Predicted effects of nanobody mutations at the interface with an AsnC family regulator

The target was an AsnC family transcriptional regulator from Bacillales, or possibly one domain of it.

Target sequence: MGDQVEGIDELDLKILSYLQDDGRMTFKEIAARIGVAERTVRLRVANLKEDGVLSIVGVVSPIKVGLKTMAAIQIVAEQQKIQQCINELMELDEVRFVSLTTGEYQILSEVCVRSQEELGDFVEQKLNNVTGILRMNIILELKIFKNKFNFIRE

Starting nanobody sequence: QVQLQESGGGLVQAGGSLRLSCAASGSTDNIWSRGWYRQAPGKLRELVAAINSSGKITYADSVKGRFTISRDNAKNTVYLQMNSLKAEDTAVYYCNAIRQEGNEFDFYWGQGTQVTVSS

The site on the target comprised a helical stretch from E117 to N129, a strand from L134 to I138, and the loop residues Y105 and I133. Numbering is sequential along each chain rather than by an antibody scheme, and all mutations refer to the nanobody. Binding was never measured, and every structure and outcome described here was computed.

The first variant, I51V/F105L, was built on the starting design, the initial running best. In CDR2, I51 had only grazed target E124, whereas F105 in CDR3 had made a backbone hydrogen bond with target M136 and packed against M136 and I138. The predicted verdict was strongly destabilizing for binding, and no reliable pose emerged. Leucine may have covered this hydrophobic patch less well, but neither mutation was tested alone.

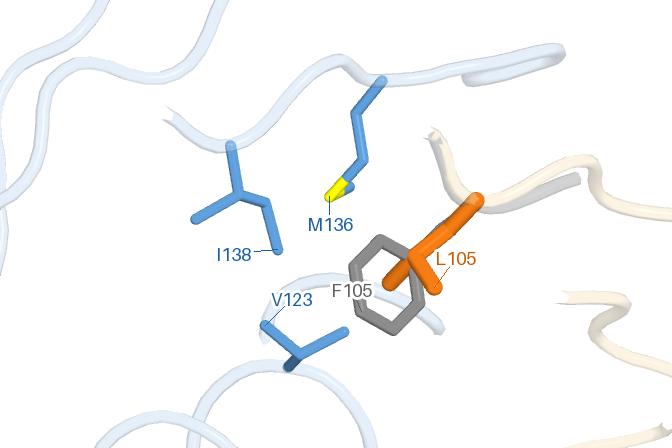
F105L beside target V123, M136 and I138, with the old side chain gray, the new one orange and target residues blue. Only one of the repeated predictions is pictured each time, with dashes for its possible hydrogen bonds; the text counts only contacts that most of the models share.

N103K changed a CDR3 residue whose backbone had hydrogen bonded to that of target I138. Grafting it onto the running best greatly loosened the predicted grip, leaving the nanobody without a convincing placement. Lysine can make the same backbone bond, so the contacts did not explain the loss.

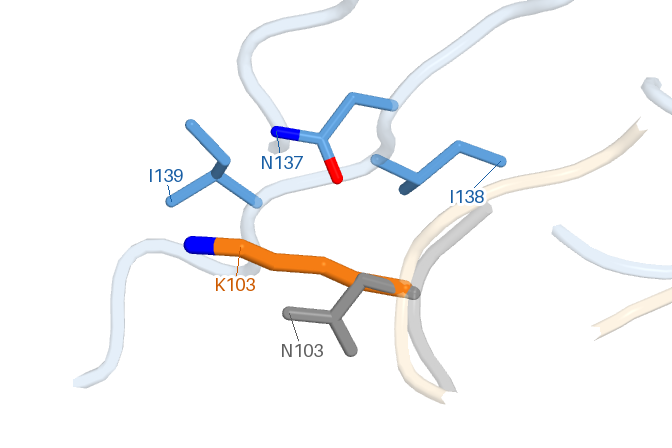
N103K with target N137, I138 and I139.

I98T replaced a CDR3 isoleucine that had packed against E124 and N128 on the target helix. Predicted engagement waned sharply, and the complex could not be modelled with confidence. Threonine is also branched, but being smaller and polar it probably filled the space poorly.

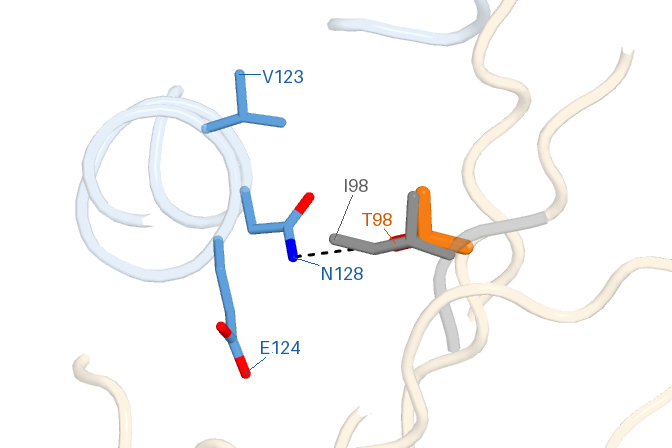
I98T with target V123, E124 and N128.

I98Y put an aromatic ring in place of the same contact with target E124 and N128. It was predicted to be strongly destabilizing and gave no dependable pose. Together with the threonine result, this suggested a position suited to a nonpolar side chain of moderate size.

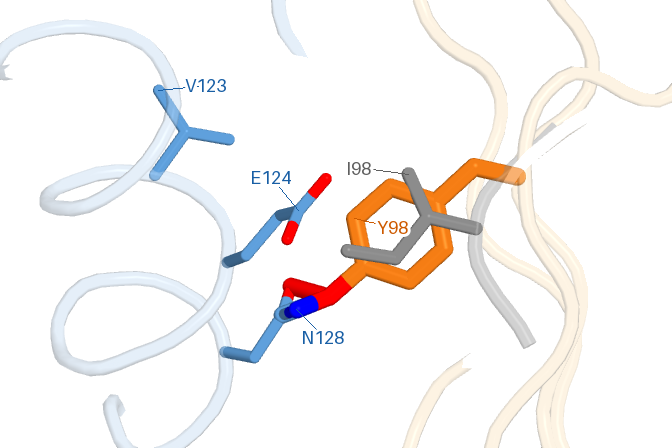
I98Y with target V123, E124 and N128.

K56E/E101I/N103F altered CDR2 and CDR3 together. K56 had formed salt bridges with target E117 and D121, E101 had made no lasting contact, and N103 had paired with the backbone of target I138. The combination greatly weakened the modelled grip, and the binding mode became uncertain. Placing glutamate opposite acidic residues plausibly caused repulsion, although its share could not be isolated.

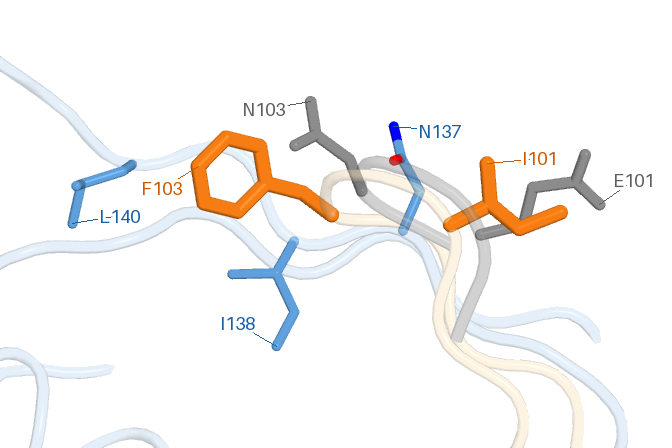
N103F and E101I with target N137, I138 and L140.

F105Y/F107N changed both CDR3 phenylalanines. F105 had rested on target M136 and I138, while F107 had packed against target N128 and M136 and made a backbone hydrogen bond with L134. Predicted engagement waned, with no trustworthy pose. Each mutation brought a polar group to a largely nonpolar surface, and either could have been responsible.

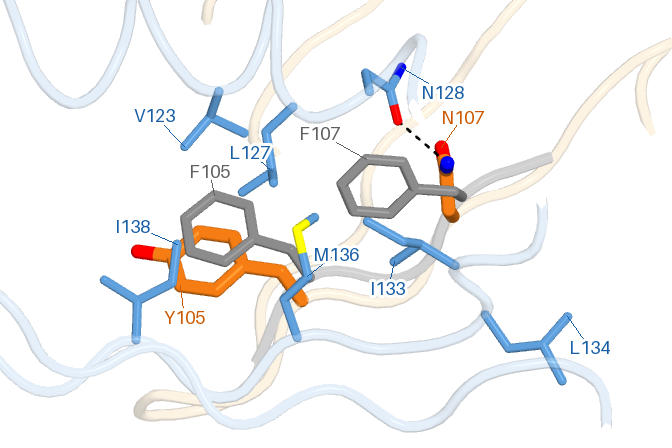
F107N and F105Y with target V123, L127, N128, I133, L134, M136 and I138.

S33G/I98V/F107Q combined a CDR1 mutation with two in CDR3. S33 had hydrogen bonded to target E124, I98 had packed on E124 and N128, and F107 had lain against N128 and M136. The computed effect was strongly destabilizing, and no clear pose was found. All three side chains became smaller or more polar, so the cause remained ambiguous.

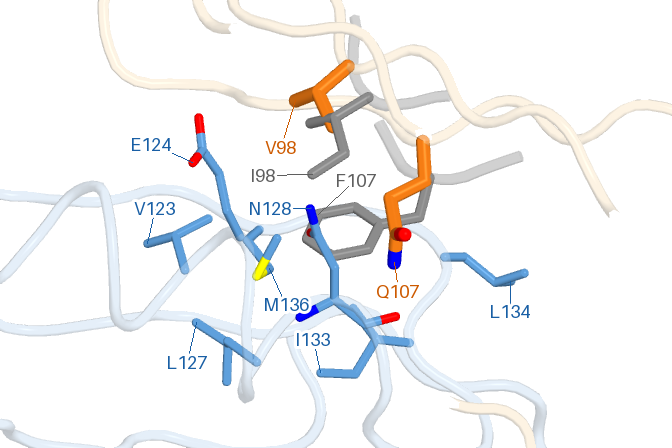
F107Q and I98V with target V123, E124, L127, N128, I133, L134 and M136.

N103H revisited the residue paired with the backbone of target I138. Grafting it onto the running best loosened the predicted grip. Histidine nevertheless kept the backbone bond, and nanobody T58 gained a hydrogen bond to target Q125, so the contacts offered no reason for the decline.

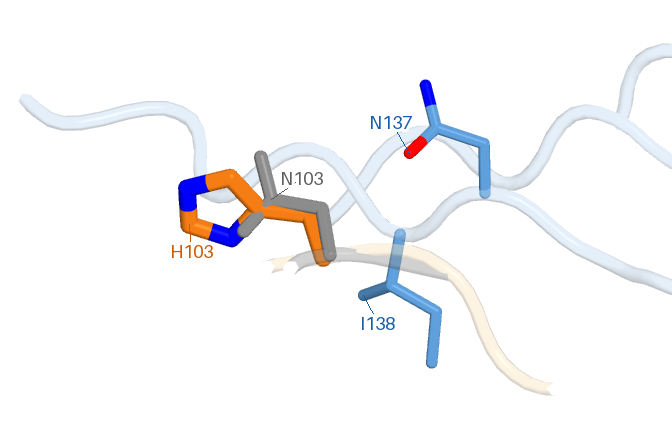
N103H with target N137 and I138.

D106N removed the charge from a CDR3 aspartate that had packed against target R135. Modelled engagement waned. Asparagine still touched R135, but the neighboring F107 lost its backbone hydrogen bond to target L134, suggesting poorer pairing between CDR3 and the target strand.

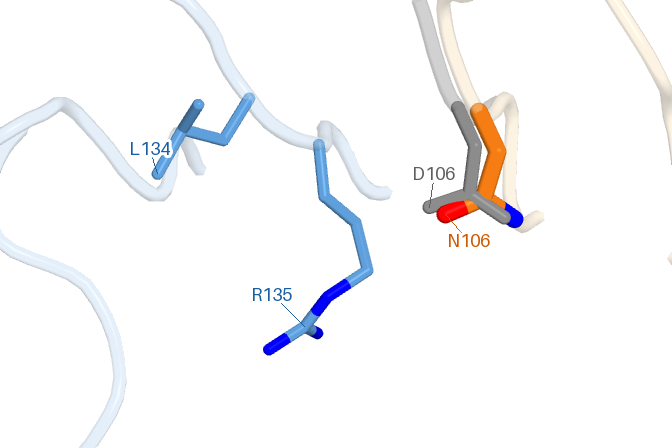
D106N with target L134 and R135.

S33G on its own removed the side chain that had packed against and hydrogen bonded to target E124. It was predicted to be strongly destabilizing, with no credible pose. The lost hydroxyl or the added flexibility of glycine could account for this, and the mutation may have sufficed to undermine S33G/I98V/F107Q.

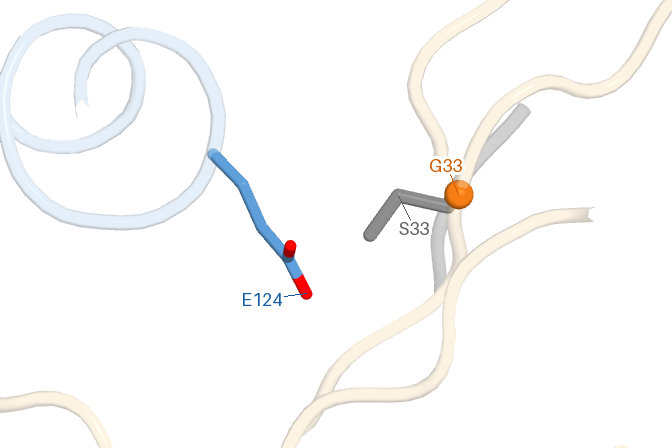
S33G with target E124.

F107Y added a hydroxyl to the ring that had packed against target N128 and M136. The predicted grip loosened greatly, and the nanobody could not be placed reliably. The space between the target helix and strand probably had little room or no bonding partner for a polar tip.

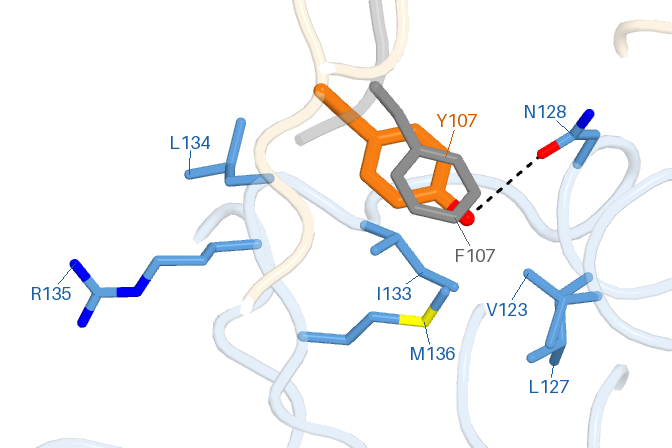
F107Y with target V123, L127, N128, I133, L134, R135 and M136.

N96R/N103F replaced two CDR3 asparagines, of which N96 had hydrogen bonded to target N128 and N103 to the backbone of I138. Computed engagement fell steeply, and the pose was unresolved. Arginine may have crowded the residues around N128, but phenylalanine could also have contributed.

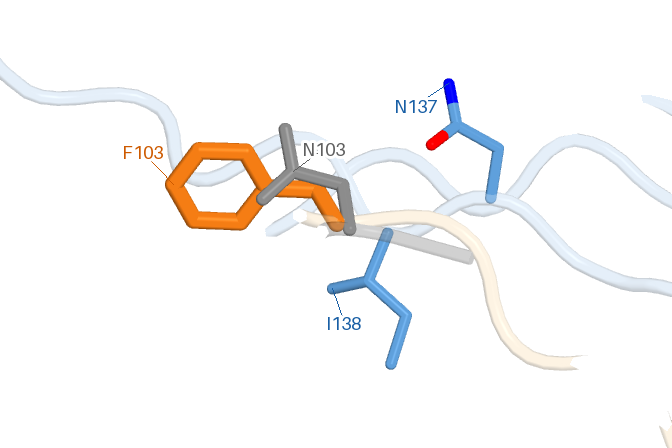
N103F with target N137 and I138.

F107R put a long, charged side chain where phenylalanine had met target N128 and M136. The prediction was strongly destabilizing, again without a dependable pose. Burying a charge is costly, and the result agreed with the other polar replacements at this position.

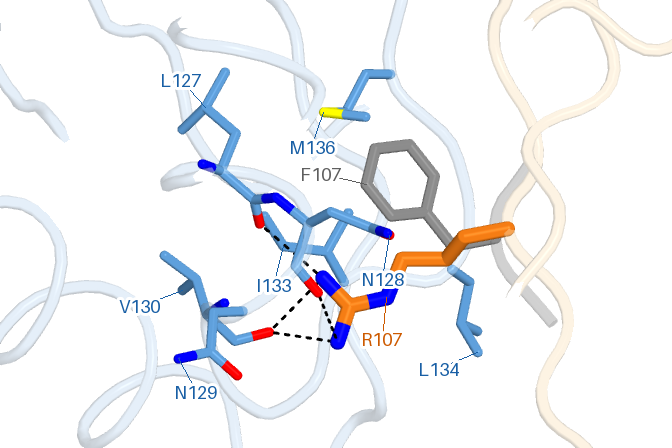
F107R with target L127, N128, N129, V130, I133, L134 and M136.

D106T exchanged the aspartate resting on target R135 for a branched, neutral residue. Grafting it onto the running best improved the predicted grip, and it was carried forward. Threonine kept the R135 contact, and nanobody F107 gained packing against target V123 and L127. Because D106N had done worse, charge removal alone was an unlikely explanation. Threonine's preference for an extended backbone may instead have seated CDR3 better along the strand.

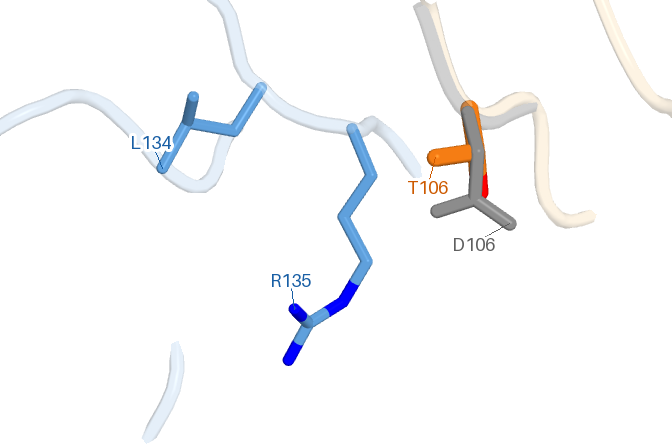
D106T with target L134 and R135.

N103S/E104K was made on the D106T design, in which N103 had paired with target I138 and E104 had formed a salt bridge with target R135. Predicted engagement waned sharply. Serine kept the backbone bond and added a hydrogen bond to target N137, while lysine packed on N137 and lost the salt bridge. Charge reversal near R135 was the likelier cause, though it was not tested separately.

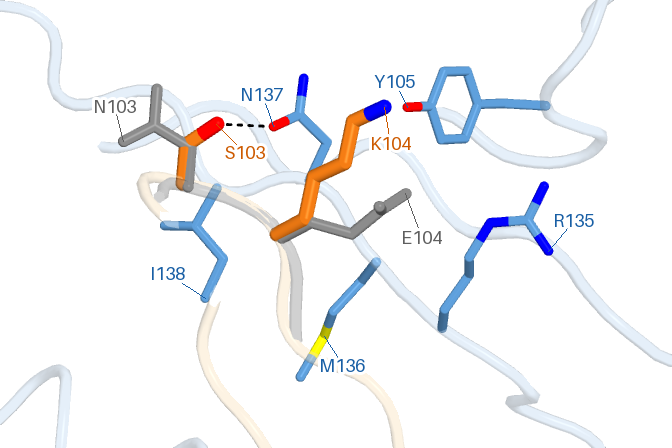
E104K and N103S with target Y105, R135, M136, N137 and I138.

N52R/N103I/F107L was also built on D106T. N52 in CDR2 had scarcely reached target E124, N103 had paired with I138, and F107 had packed against V123, L127, N128, I133 and M136. The variant was predicted to stabilize binding and became the running best. Arginine formed salt bridges with target D121 and E124 and hydrogen bonded to the G120 backbone. Isoleucine added packing on target N137 and I139, and leucine retained N128, I133 and M136, with both keeping their backbone bonds. A positive charge beside the acidic helix plausibly helped, but no mutation could be credited individually.

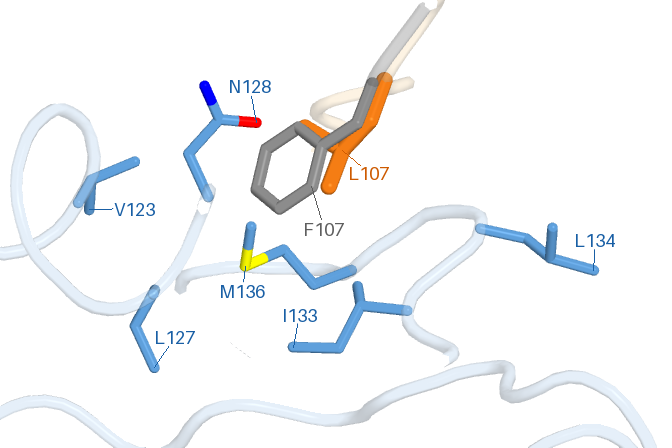
F107L with target V123, L127, N128, I133, L134 and M136.

W32F/I103N shrank a CDR1 residue that had packed against target G120, V123 and E124, and restored asparagine where isoleucine had touched target N137 and I139. Adding the pair improved the modelled grip, giving a new running best. F32 touched only G120, N103 kept just its backbone bond, and R52 lost contact with G120. Elsewhere, nanobody T58 gained a hydrogen bond to target Q125 and F105 reached target V123. The smaller ring may have let the interface settle differently, although the two effects were not separated.

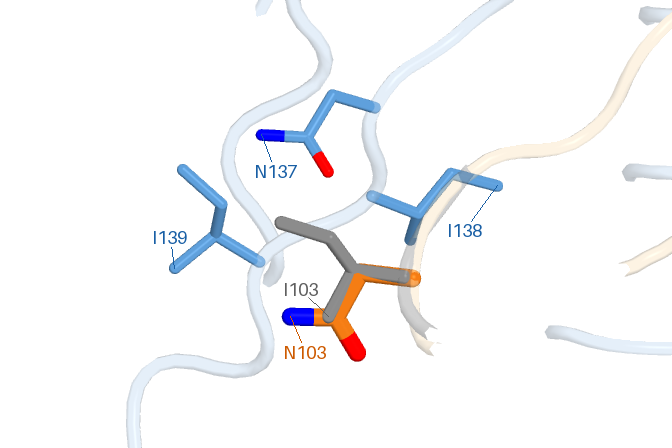
I103N with target N137, I138 and I139.

S33L/R52S replaced the serine hydrogen bonded to target E124 and the arginine bridged to target D121 and E124. Predicted engagement waned sharply. Leucine only packed against E124, and serine barely reached it. Nanobody F32 and Y37 gained some packing, but A50, T58 and F105 lost contacts with target E124, Q125 and V123, respectively. Stripping polar partners from the acidic helix probably drove the loss.

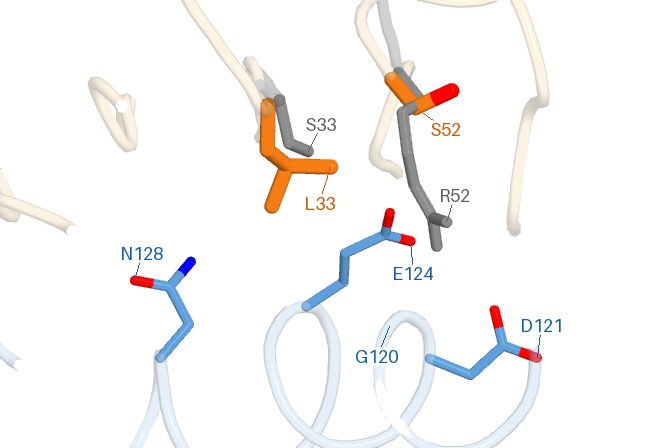
R52S and S33L with target G120, D121, E124 and N128.

The best design overall was therefore the preceding variant, which differed from the start by W32F/N52R/D106T/F107L. It was predicted to bind far better than the starting design, with a confidently modelled interface.

Final nanobody sequence: QVQLQESGGGLVQAGGSLRLSCAASGSTDNIFSRGWYRQAPGKLRELVAAIRSSGKITYADSVKGRFTISRDNAKNTVYLQMNSLKAEDTAVYYCNAIRQEGNEFTLYWGQGTQVTVSS

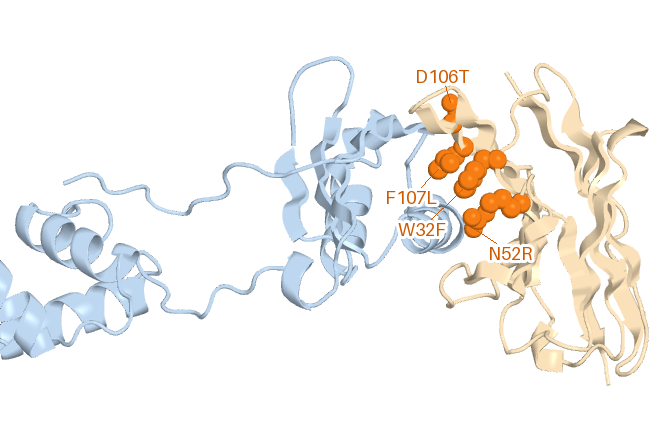
The final complex, with the target pale blue, the nanobody pale orange and side chains differing from the start as orange spheres.

Along the target helix, the predictions favored positive charges at nanobody positions 52 and 56 facing E117, D121 and E124, and a small hydrogen bond donor at 33 for E124. Nanobody I98 and N96 met target N128, while framework residues Y37, R45, L47 and W109, which were never varied, covered the stretch from E124 to N129. Phenylalanine served at position 32.

Along the target strand, the predictions favored backbone pairing through nanobody positions 103, 105 and 107. The preferred side chains were asparagine at 103, glutamate at 104 opposite target R135, phenylalanine at 105, threonine at 106, and a nonpolar leucine or phenylalanine at 107. Single mutations argued against glycine at 33, threonine or tyrosine at 98, lysine or histidine at 103, asparagine at 106, and tyrosine or arginine at 107. With less certainty, because they came only in combinations, the predictions also disfavored charge reversals at 56 and 104.